Substitutions in a minibinder for a pertactin central region domain-containing protein

The target is a pertactin central region domain-containing protein from Bacillota, possibly a single domain of it.

Target sequence: MIYQSMSGDAEQGKSHFSMQGGSLTGHAGDLIYVTNTSCDIVLDKVQLVQDDAAKNLLLVAGNSAVRGWGTAGKNGGTADVTLKDMTLQGNLTVDTVSRMTLTLAGHTKLDGTIRIVENAEKGKAVPENAVVTLKAGSTWNLTDDASVTSLTVEPGAAVNRNGHRITLADGTEWNG

Starting binder sequence: MTEEFTGNTLRVTKGDLWLTAILDDKGKVTVTKSDGESWDLTFESSDKDRRELLREAASIALFQ

Co-folded model of the target and the binder:
């Protein structure tokens, strides 16, 4: 889970999390969870491992706010994410009150799906909230149906649907 | 929210919630959160100061 800076800097700016090389292994819960804050995430050549296949590699979503972290239905996250030269197995989820801008770059390969889920408190839907770009050299291998608000695939990138559907903001299916 | 550094350990506490980041002698940081979530992180460079590594690792598990 990523919030604004720990030292009381919540009002001073966007949180930043970056790794170049190395590894990040999650043993329970979502590997990276962004709620009630804005953050940049830049991972380059990092080994990501999620031991619990039922949990997300990235969750960008509001929370119940039972403990006072913002107002339920309004406490979504905003994540600008760049993944470069990585091989990933798992899913990325953004809820309707949150925003994720995701770039797969270099030779990044995602074996997983990306989906929008409704926030449990409904809230006000954020338009254009799941913006995905595959840069040349990157590959997305779907493991299940996906939903994003927009998908940009540069020449030299690949999307392998493997029999699954990608639903876009206008309700249409992405076909290439 | 309070931070407490003791040797190779960082503990962050907010009310009943806590996390602990522990740096081992191989440069791996294990982060454990009061709800049972846990992570292992390795960083490619070892020239960072111990407190910096602990804080960077702990940021994965910051409280809601």
């Amino acid at each position: 889970m990523i919030y604004q800076s720990m030292s009381g800097d919540a009002e001073q700016g966007k949180s930043h999390f970056s790794m170049q090389g190395g590894s990040l292994t999650g043993h329970a819960g979502d590997l990276i969870y962004v709620t009630n804050t804005s953050c940049d995430i830049v991972l380059d050549k990092v080994q990501l491992v999620q031991d619990d296949a039922a949990k997300n590699l990235l969750l960008v979503a509001g929370n119940s706010a039972v403990r006072g972290w913002g107002t339920a239905g309004k406490n979504g996250g905003t994540a600008d994410v760049t993944l470069k030269d990585m091989t990933l197995q798992g899913n990325l989820t953004v809820d309707t009150v949150s925003r994720m801008t995701l770039t797969l770059a270099g030779h990044t390969k995602l074996d997983g799906t990306i989906r929008i889920v409704e926030n449990a408190e409904k809230g006000k839907a954020v338009p254009e909230n799941a913006v995905v770009t595959l840069k040349a050299g990157s590959t997305w291998n779907l493991t299940d149906d996906a939903s994003v608000t927009s998908l940009t695939v540069e020449p030299g990138a690949a999307v392998n649907r493997n029999g699954h559907r990608i639903t876009l903001a206008d309700g249409t299916e992405w076909n290439g | 929210m309070t931070e407490e550094f003791t040797g190779n350990t960082l503990r962050v506490t907010k009310g009943d919630l806590w996390l602990t980041a522990i740096l081992d002698d191989k440069g791996k940081v294990t982060v454990t959160k009061s709800d049972g979530e846990s992570w292992d992180l390795t960083f490619e460079s070892s020239d960072k100061d111990r407190r910096e590594l602990l804080r960077e690792a702990a940021s994965i598990a910051l409280f809601q």

Every structure and binding outcome here is computed, and none has been measured.

Problem: What happens with K to Y at position 33 and S to Y at position 38? Binder K33 has no steady target contact, while S38 forms a backbone hydrogen bond with the target's H27.

Solution: The variant is predicted to bind worse, so the starting design remains the parent. Binder Y38 keeps that bond and packs on H27, and binder Y33 grazes the target's R67. However, binder W39 loses its hydrogen bond to target L31, and F43 leaves target M19, perhaps because the added bulk disturbs the neighboring strand.

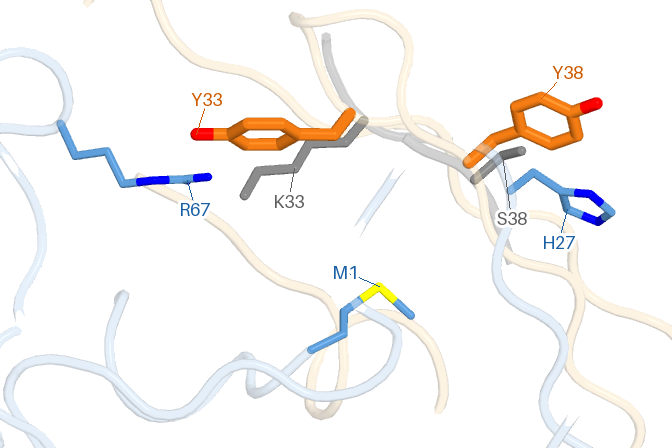
K to Y at position 33 and S to Y at position 38, with target M1, H27 and R67; old side chains are gray, new ones orange and target residues blue. The close-ups each come from a single predicted structure, whose polar contacts are dashed; the text follows the consensus of the predictions, so the two can differ.

Problem: Binder E44, in a loop, rests against the target's G21. How does E to L at position 44 fare?

Solution: Predicted affinity is much lower. Leucine still reaches G21, and the binder's tail gains hydrogen bonds to target S5, but W39 leaves target L24 and T42 loses a bond to target S23. This glycine-rich turn probably offers leucine little shelter from water.

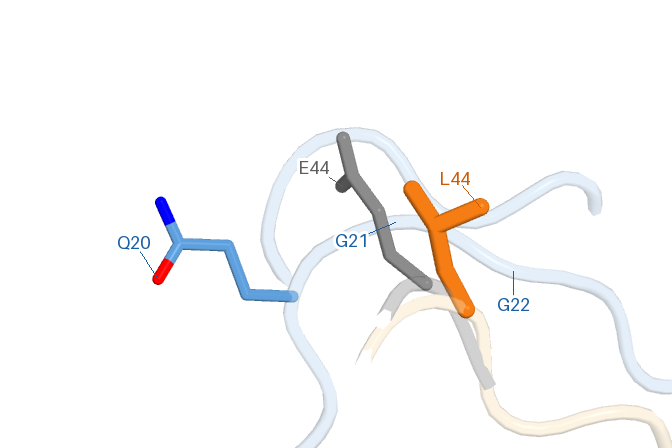
E to L at position 44, beside target Q20, G21 and G22.

Problem: What about S to D at position 34, where the binder's loop serine makes no lasting target contact?

Solution: This is predicted to improve binding and becomes the parent. D34 forms a salt bridge with the target's R67, and in the shifted pose binder D16 also gains a backbone hydrogen bond to R67. Pairing opposite charges apparently outweighs two bonds lost between binder T42 and target S23.

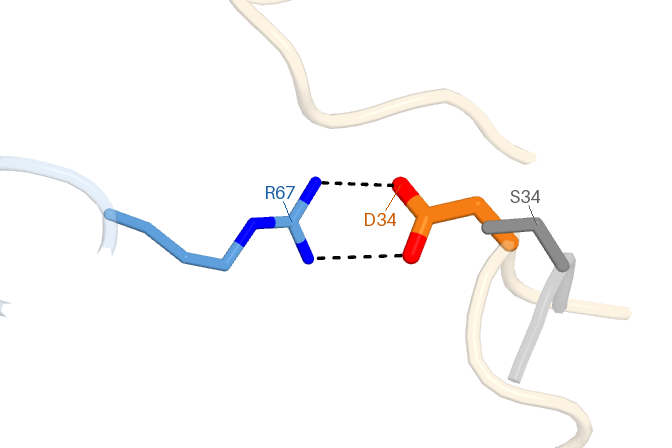
S to D at position 34, with target R67.

Problem: Binder T6 has no steady contact, and L41 packs on the target's L24. What follows from T to V at position 6 with L to I at position 41?

Solution: The calculation disfavors the pair. I41 still meets L24, but binder I60 loses target I32, and the D16 hydrogen bond to target R67 disappears. Isoleucine's branching near the backbone may alter the packing, though either substitution could be responsible.

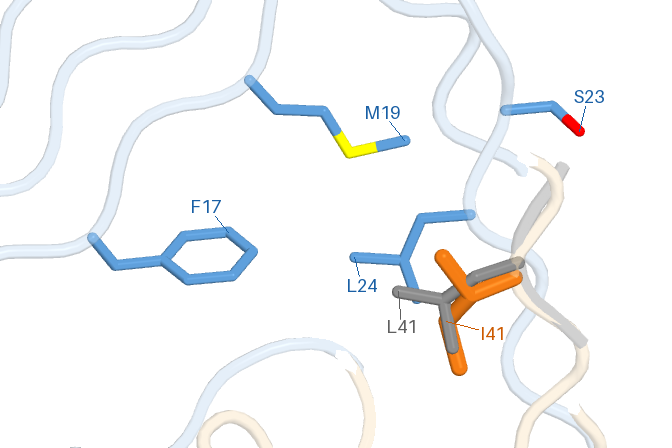
L to I at position 41, among target F17, M19, S23 and L24.

Problem: Neither E3 nor E4, on the binder's first strand, steadily touches the target. What do E to T at position 3 and E to Y at position 4 do?

Solution: The variant comes out far behind in the prediction. Neither new residue makes a steady contact, so the contacts leave the result unexplained.

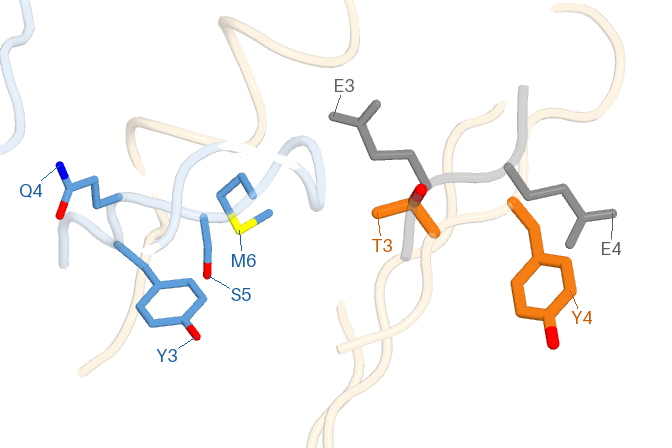
E to T at position 3 and E to Y at position 4, near target Y3, Q4, S5 and M6.

Problem: How does E to F at position 4 fare alone, given that this binder glutamate has no regular target partner?

Solution: Predicted binding is about the same, and the parent stays. F4 also lacks a steady contact, although binder T42 regains its bonds to target S23. An aromatic ring seems tolerable here, which casts some suspicion on position 3 in the previous variant.

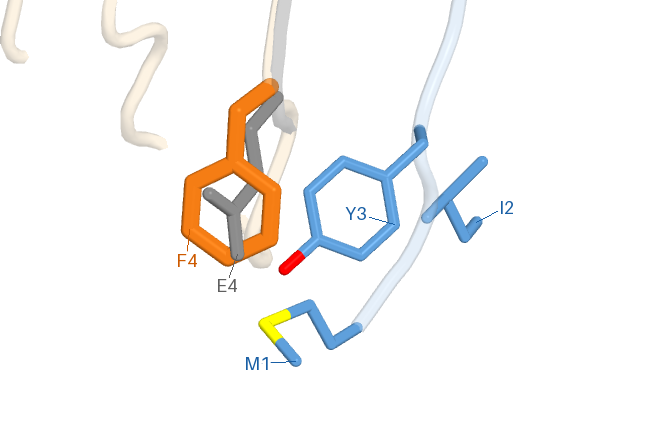
E to F at position 4, near target M1, I2 and Y3.

Problem: Binder T42 pairs backbones with the target's S23. In the parent, F63 packs on target S15, F17, I32, V34 and C39 and pairs backbones with T35. What comes of T to Q at position 42 plus F to H at position 63?

Solution: Together they are predicted to impair binding severely. Q42 keeps the backbone bond, but H63 trades the whole cluster for target Q4. The pose shifts, and binder W39 and I60 lose packing. Polar histidine likely suits this oily patch poorly, though position 42 may contribute too.

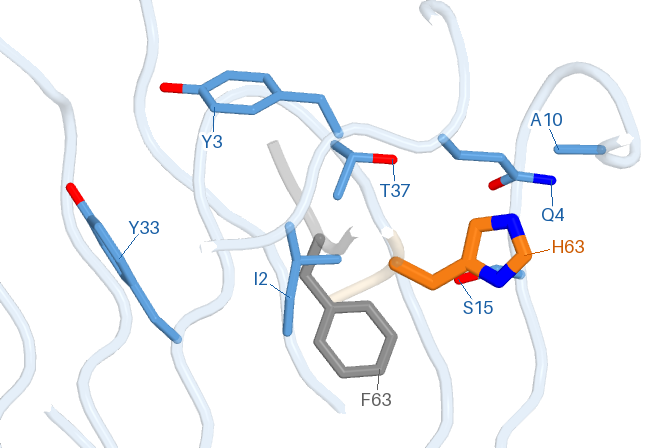
F to H at position 63, with target I2, Y3, Q4, A10, S15, Y33 and T37.

Problem: Binder E44 lies against target G21, and L62 only brushes target M6. What is the effect of E to M at position 44 and L to V at position 62?

Solution: Predicted affinity is lower. M44 reaches target G21 and G22, while V62 has no steady contact. As the pose moves, binder F63 loses target F17 and I32, which plausibly costs more than touching another glycine repays.

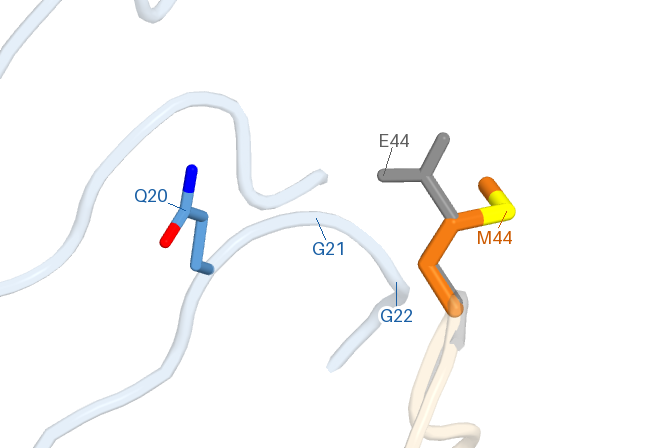
E to M at position 44, beside target Q20, G21 and G22.

Problem: Binder E3 has no stable contact with the target. How does E to W at position 3 turn out?

Solution: It is strongly disfavored by the calculation. W3 finds no partner either, yet the pose changes, binder W39 and I60 both leave target L24, and D16 loses its hydrogen bond to target R67. The effect appears indirect.

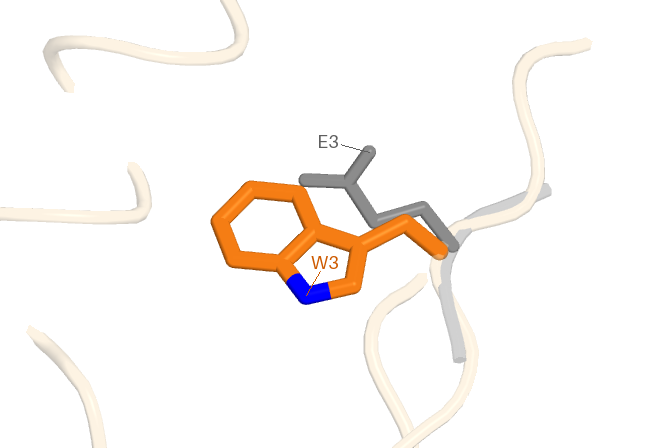
E to W at position 3, with the parent laid onto the variant's pose and no target residue close enough to draw.

Problem: What about F to K at position 5, another binder strand residue without a steady target contact?

Solution: The variant is predicted to bind far worse. K5 makes no steady contact, but the pose shifts, W39 rearranges its contacts, and binder I60 loses target I32. The phenylalanine may support the binder's own core, where a charge would be costly.

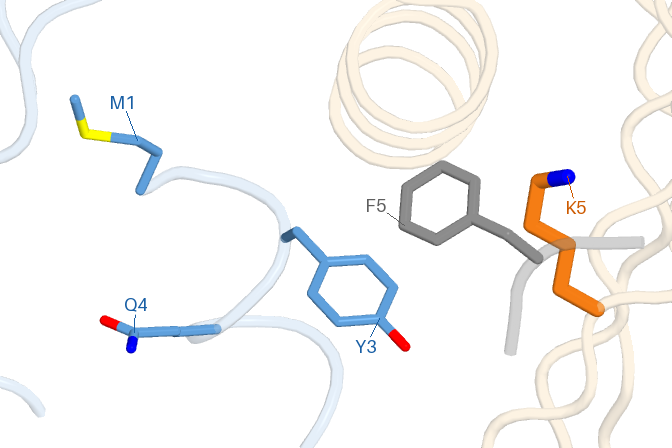
F to K at position 5, near target M1, Y3 and Q4.

Problem: Binder S59, on the helix, just grazes target F17, while F63 sits against F17, I32, V34, C39 and S15. What results from S to L at position 59 and F to M at position 63?

Solution: The pair comes out ahead in the prediction and is carried forward in the new parent. L59 packs on F17, and M63 retains the four hydrophobic partners and the backbone bond to target T35. Leucine plausibly covers more nonpolar surface while flexible methionine fits alongside, but neither is tested alone.

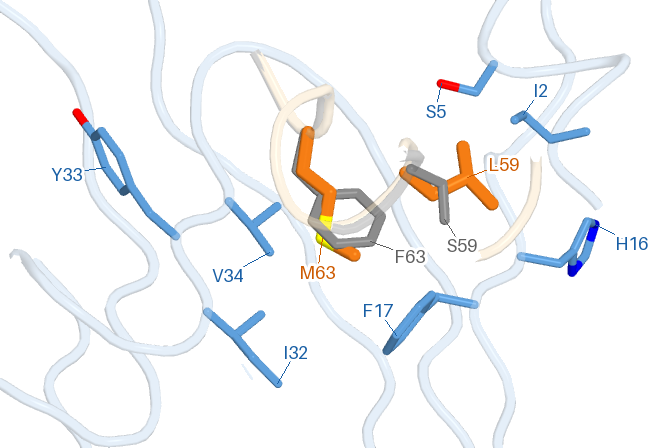
S to L at position 59 and F to M at position 63, with target I2, S5, H16, F17, I32, Y33 and V34.

Problem: In this parent, binder T42 pairs backbones with the target's S23 and makes further hydrogen bonds to it. What does T to K at position 42 do?

Solution: Predicted affinity falls sharply. K42 keeps only the backbone pairing, the pose shifts, and binder W39 loses its hold on target L24 and L31. Threonine's short, strand-favoring side chain and hydroxyl probably fit here better than a long one, consistent with the earlier glutamine variant.

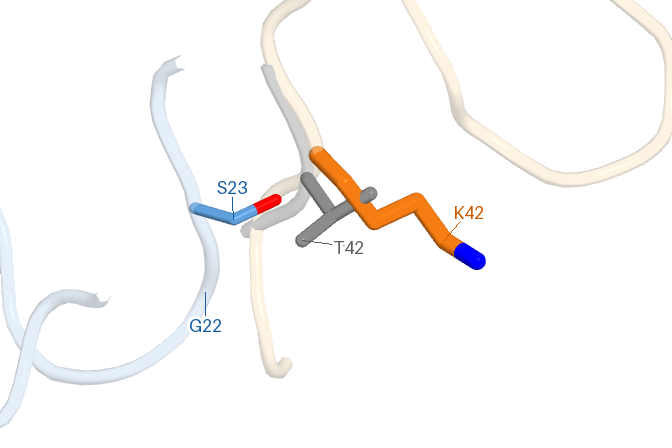
T to K at position 42, beside target G22 and S23.

Problem: Binder E3 lacks a steady contact, and E37 lightly touches target A28, G29 and D30. What happens with E to L at position 3 and E to K at position 37?

Solution: The prediction is essentially unchanged, and the parent is kept. L3 brushes target Q4, S5 and M6, and K37 brushes target A28 and Y33. Such glancing contacts seem to matter little, and glutamate is evidently not essential at position 3.

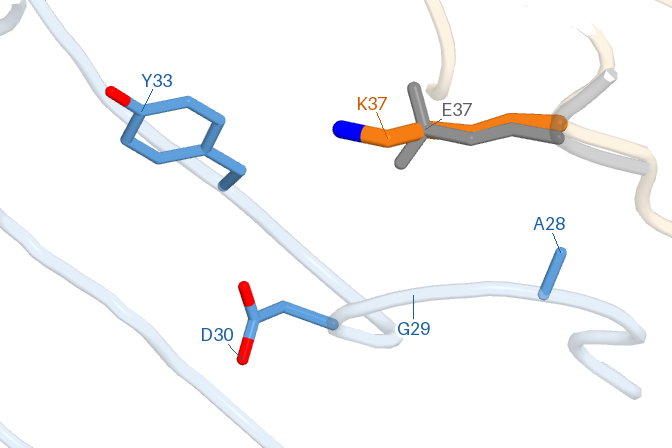
E to K at position 37, with target A28, G29, D30 and Y33.

Problem: Binder Q64 hydrogen-bonds to the backbone of target Y33 and packs on T35 and W69. How does Q to S at position 64 fare?

Solution: It is predicted to impair binding. S64 packs on target Y33 but loses the bond and both former packing partners, even as binder M63 gains target I41. Serine is probably too short to span this site.

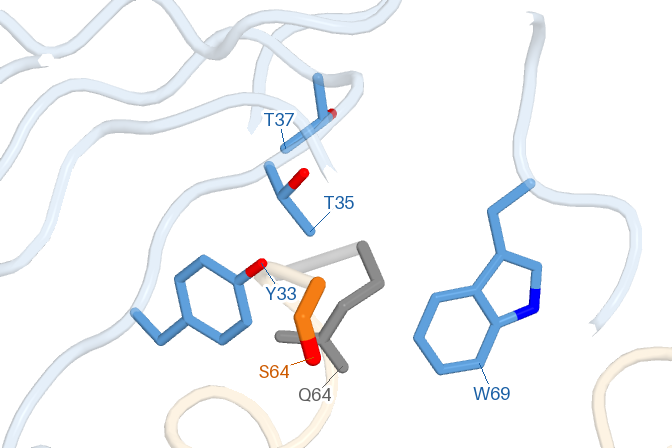
Q to S at position 64, with target Y33, T35, T37 and W69.

Problem: Binder E37 skims target A28, G29 and D30, and A58 has no steady contact. What follows from E to G at position 37 and A to P at position 58?

Solution: The calculation rates this about level with the parent, which stays. G37 grazes A28 and P58 has no steady partner, while binder S38 gains packing on target H27 and M63 on target I41. Position 37 again looks permissive, and proline is tolerated in this pair despite its tendency to disrupt helices.

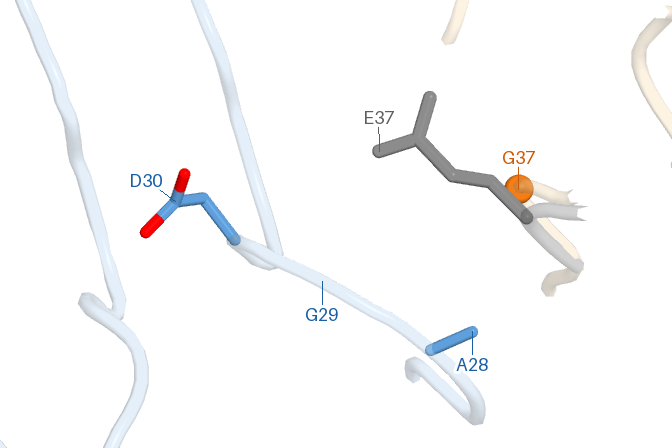
E to G at position 37, beside target A28, G29 and D30.

Problem: What about E to G at position 44 with L to Y at position 62? Binder E44 packs on target G21, while L62 now has no steady contact.

Solution: This variant is predicted to bind worse. G44 only skims target Q20, G21 and G22, and Y62 finds no partner. A new hydrogen bond from binder E56 to target S18 does not compensate. Every replacement of E44 so far falls behind, suggesting that glutamate suits this turn, though only leucine is tested alone.

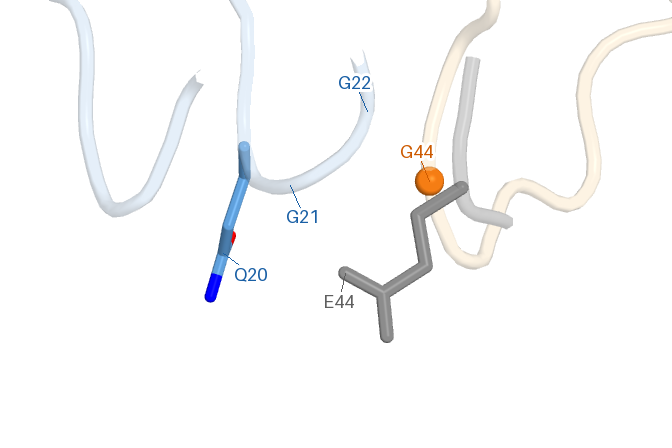
E to G at position 44, beside target Q20, G21 and G22.

Problem: Binder M1 brushes target S5, while D40 pairs backbones with target T25 and both hydrogen-bonds to and packs on H27. What do M to L at position 1 and D to G at position 40 do?

Solution: They are heavily disfavored by the calculation, which cannot place the binder reliably, so no new contacts can be assigned. Glycine removes the side chain that meets H27 and may loosen the strand, but its effect is not isolated.

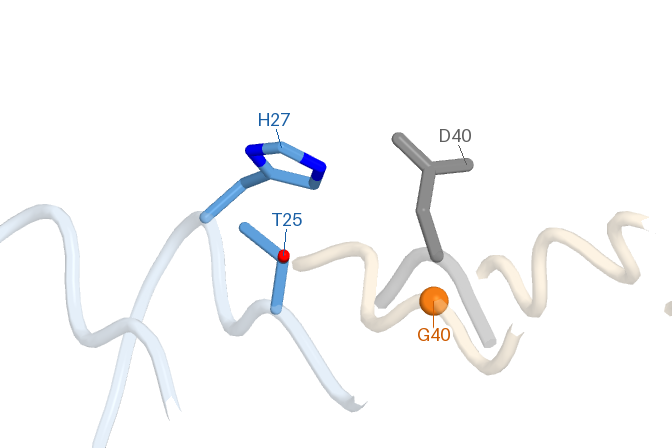
D to G at position 40, with target T25 and H27 and the variant laid onto the parent's pose.

The best design overall carries S to D at position 34, S to L at position 59 and F to M at position 63. It is predicted to bind far better than the start, with a confidently modelled interface.

Final binder sequence: MTEEFTGNTLRVTKGDLWLTAILDDKGKVTVTKDDGESWDLTFESSDKDRRELLREAALIALMQ

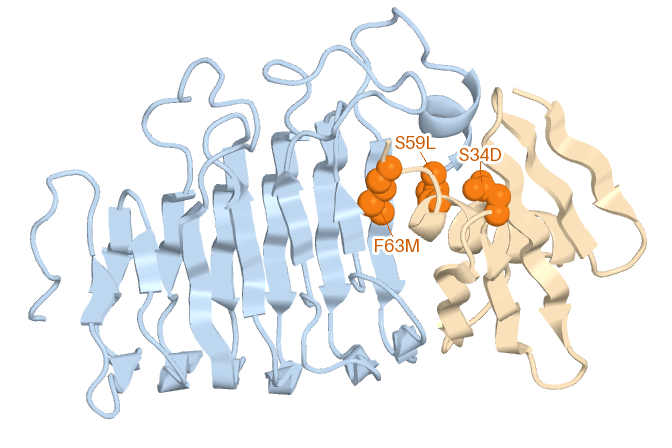
The final complex, with the target pale blue, the binder pale orange and side chains that differ from the start as orange spheres.

The predictions favor a binder strand whose positions 38, 40 and 42 pair backbones with the target's H27, T25 and S23. Along it, D40 and T42 supply short polar side chains, while W39, L41 and F43 cover target L24 and M19. Glutamate is favored at position 44, next to the target's glycine turn.

They also favor nonpolar side chains at binder positions 59, 60 and 63, against target F17, I32, V34 and C39. The target's R67 pairs with the acidic binder residues D34 and D16, and its W69 is met by binder L17 and the long, polar Q64.

Position 37 appears tolerant. The calculations argue against lysine at positions 5 or 42, tryptophan at 3, leucine at 44 and serine at 64. With less certainty, since each comes with a second substitution, they also argue against glycine at 40 and histidine at 63.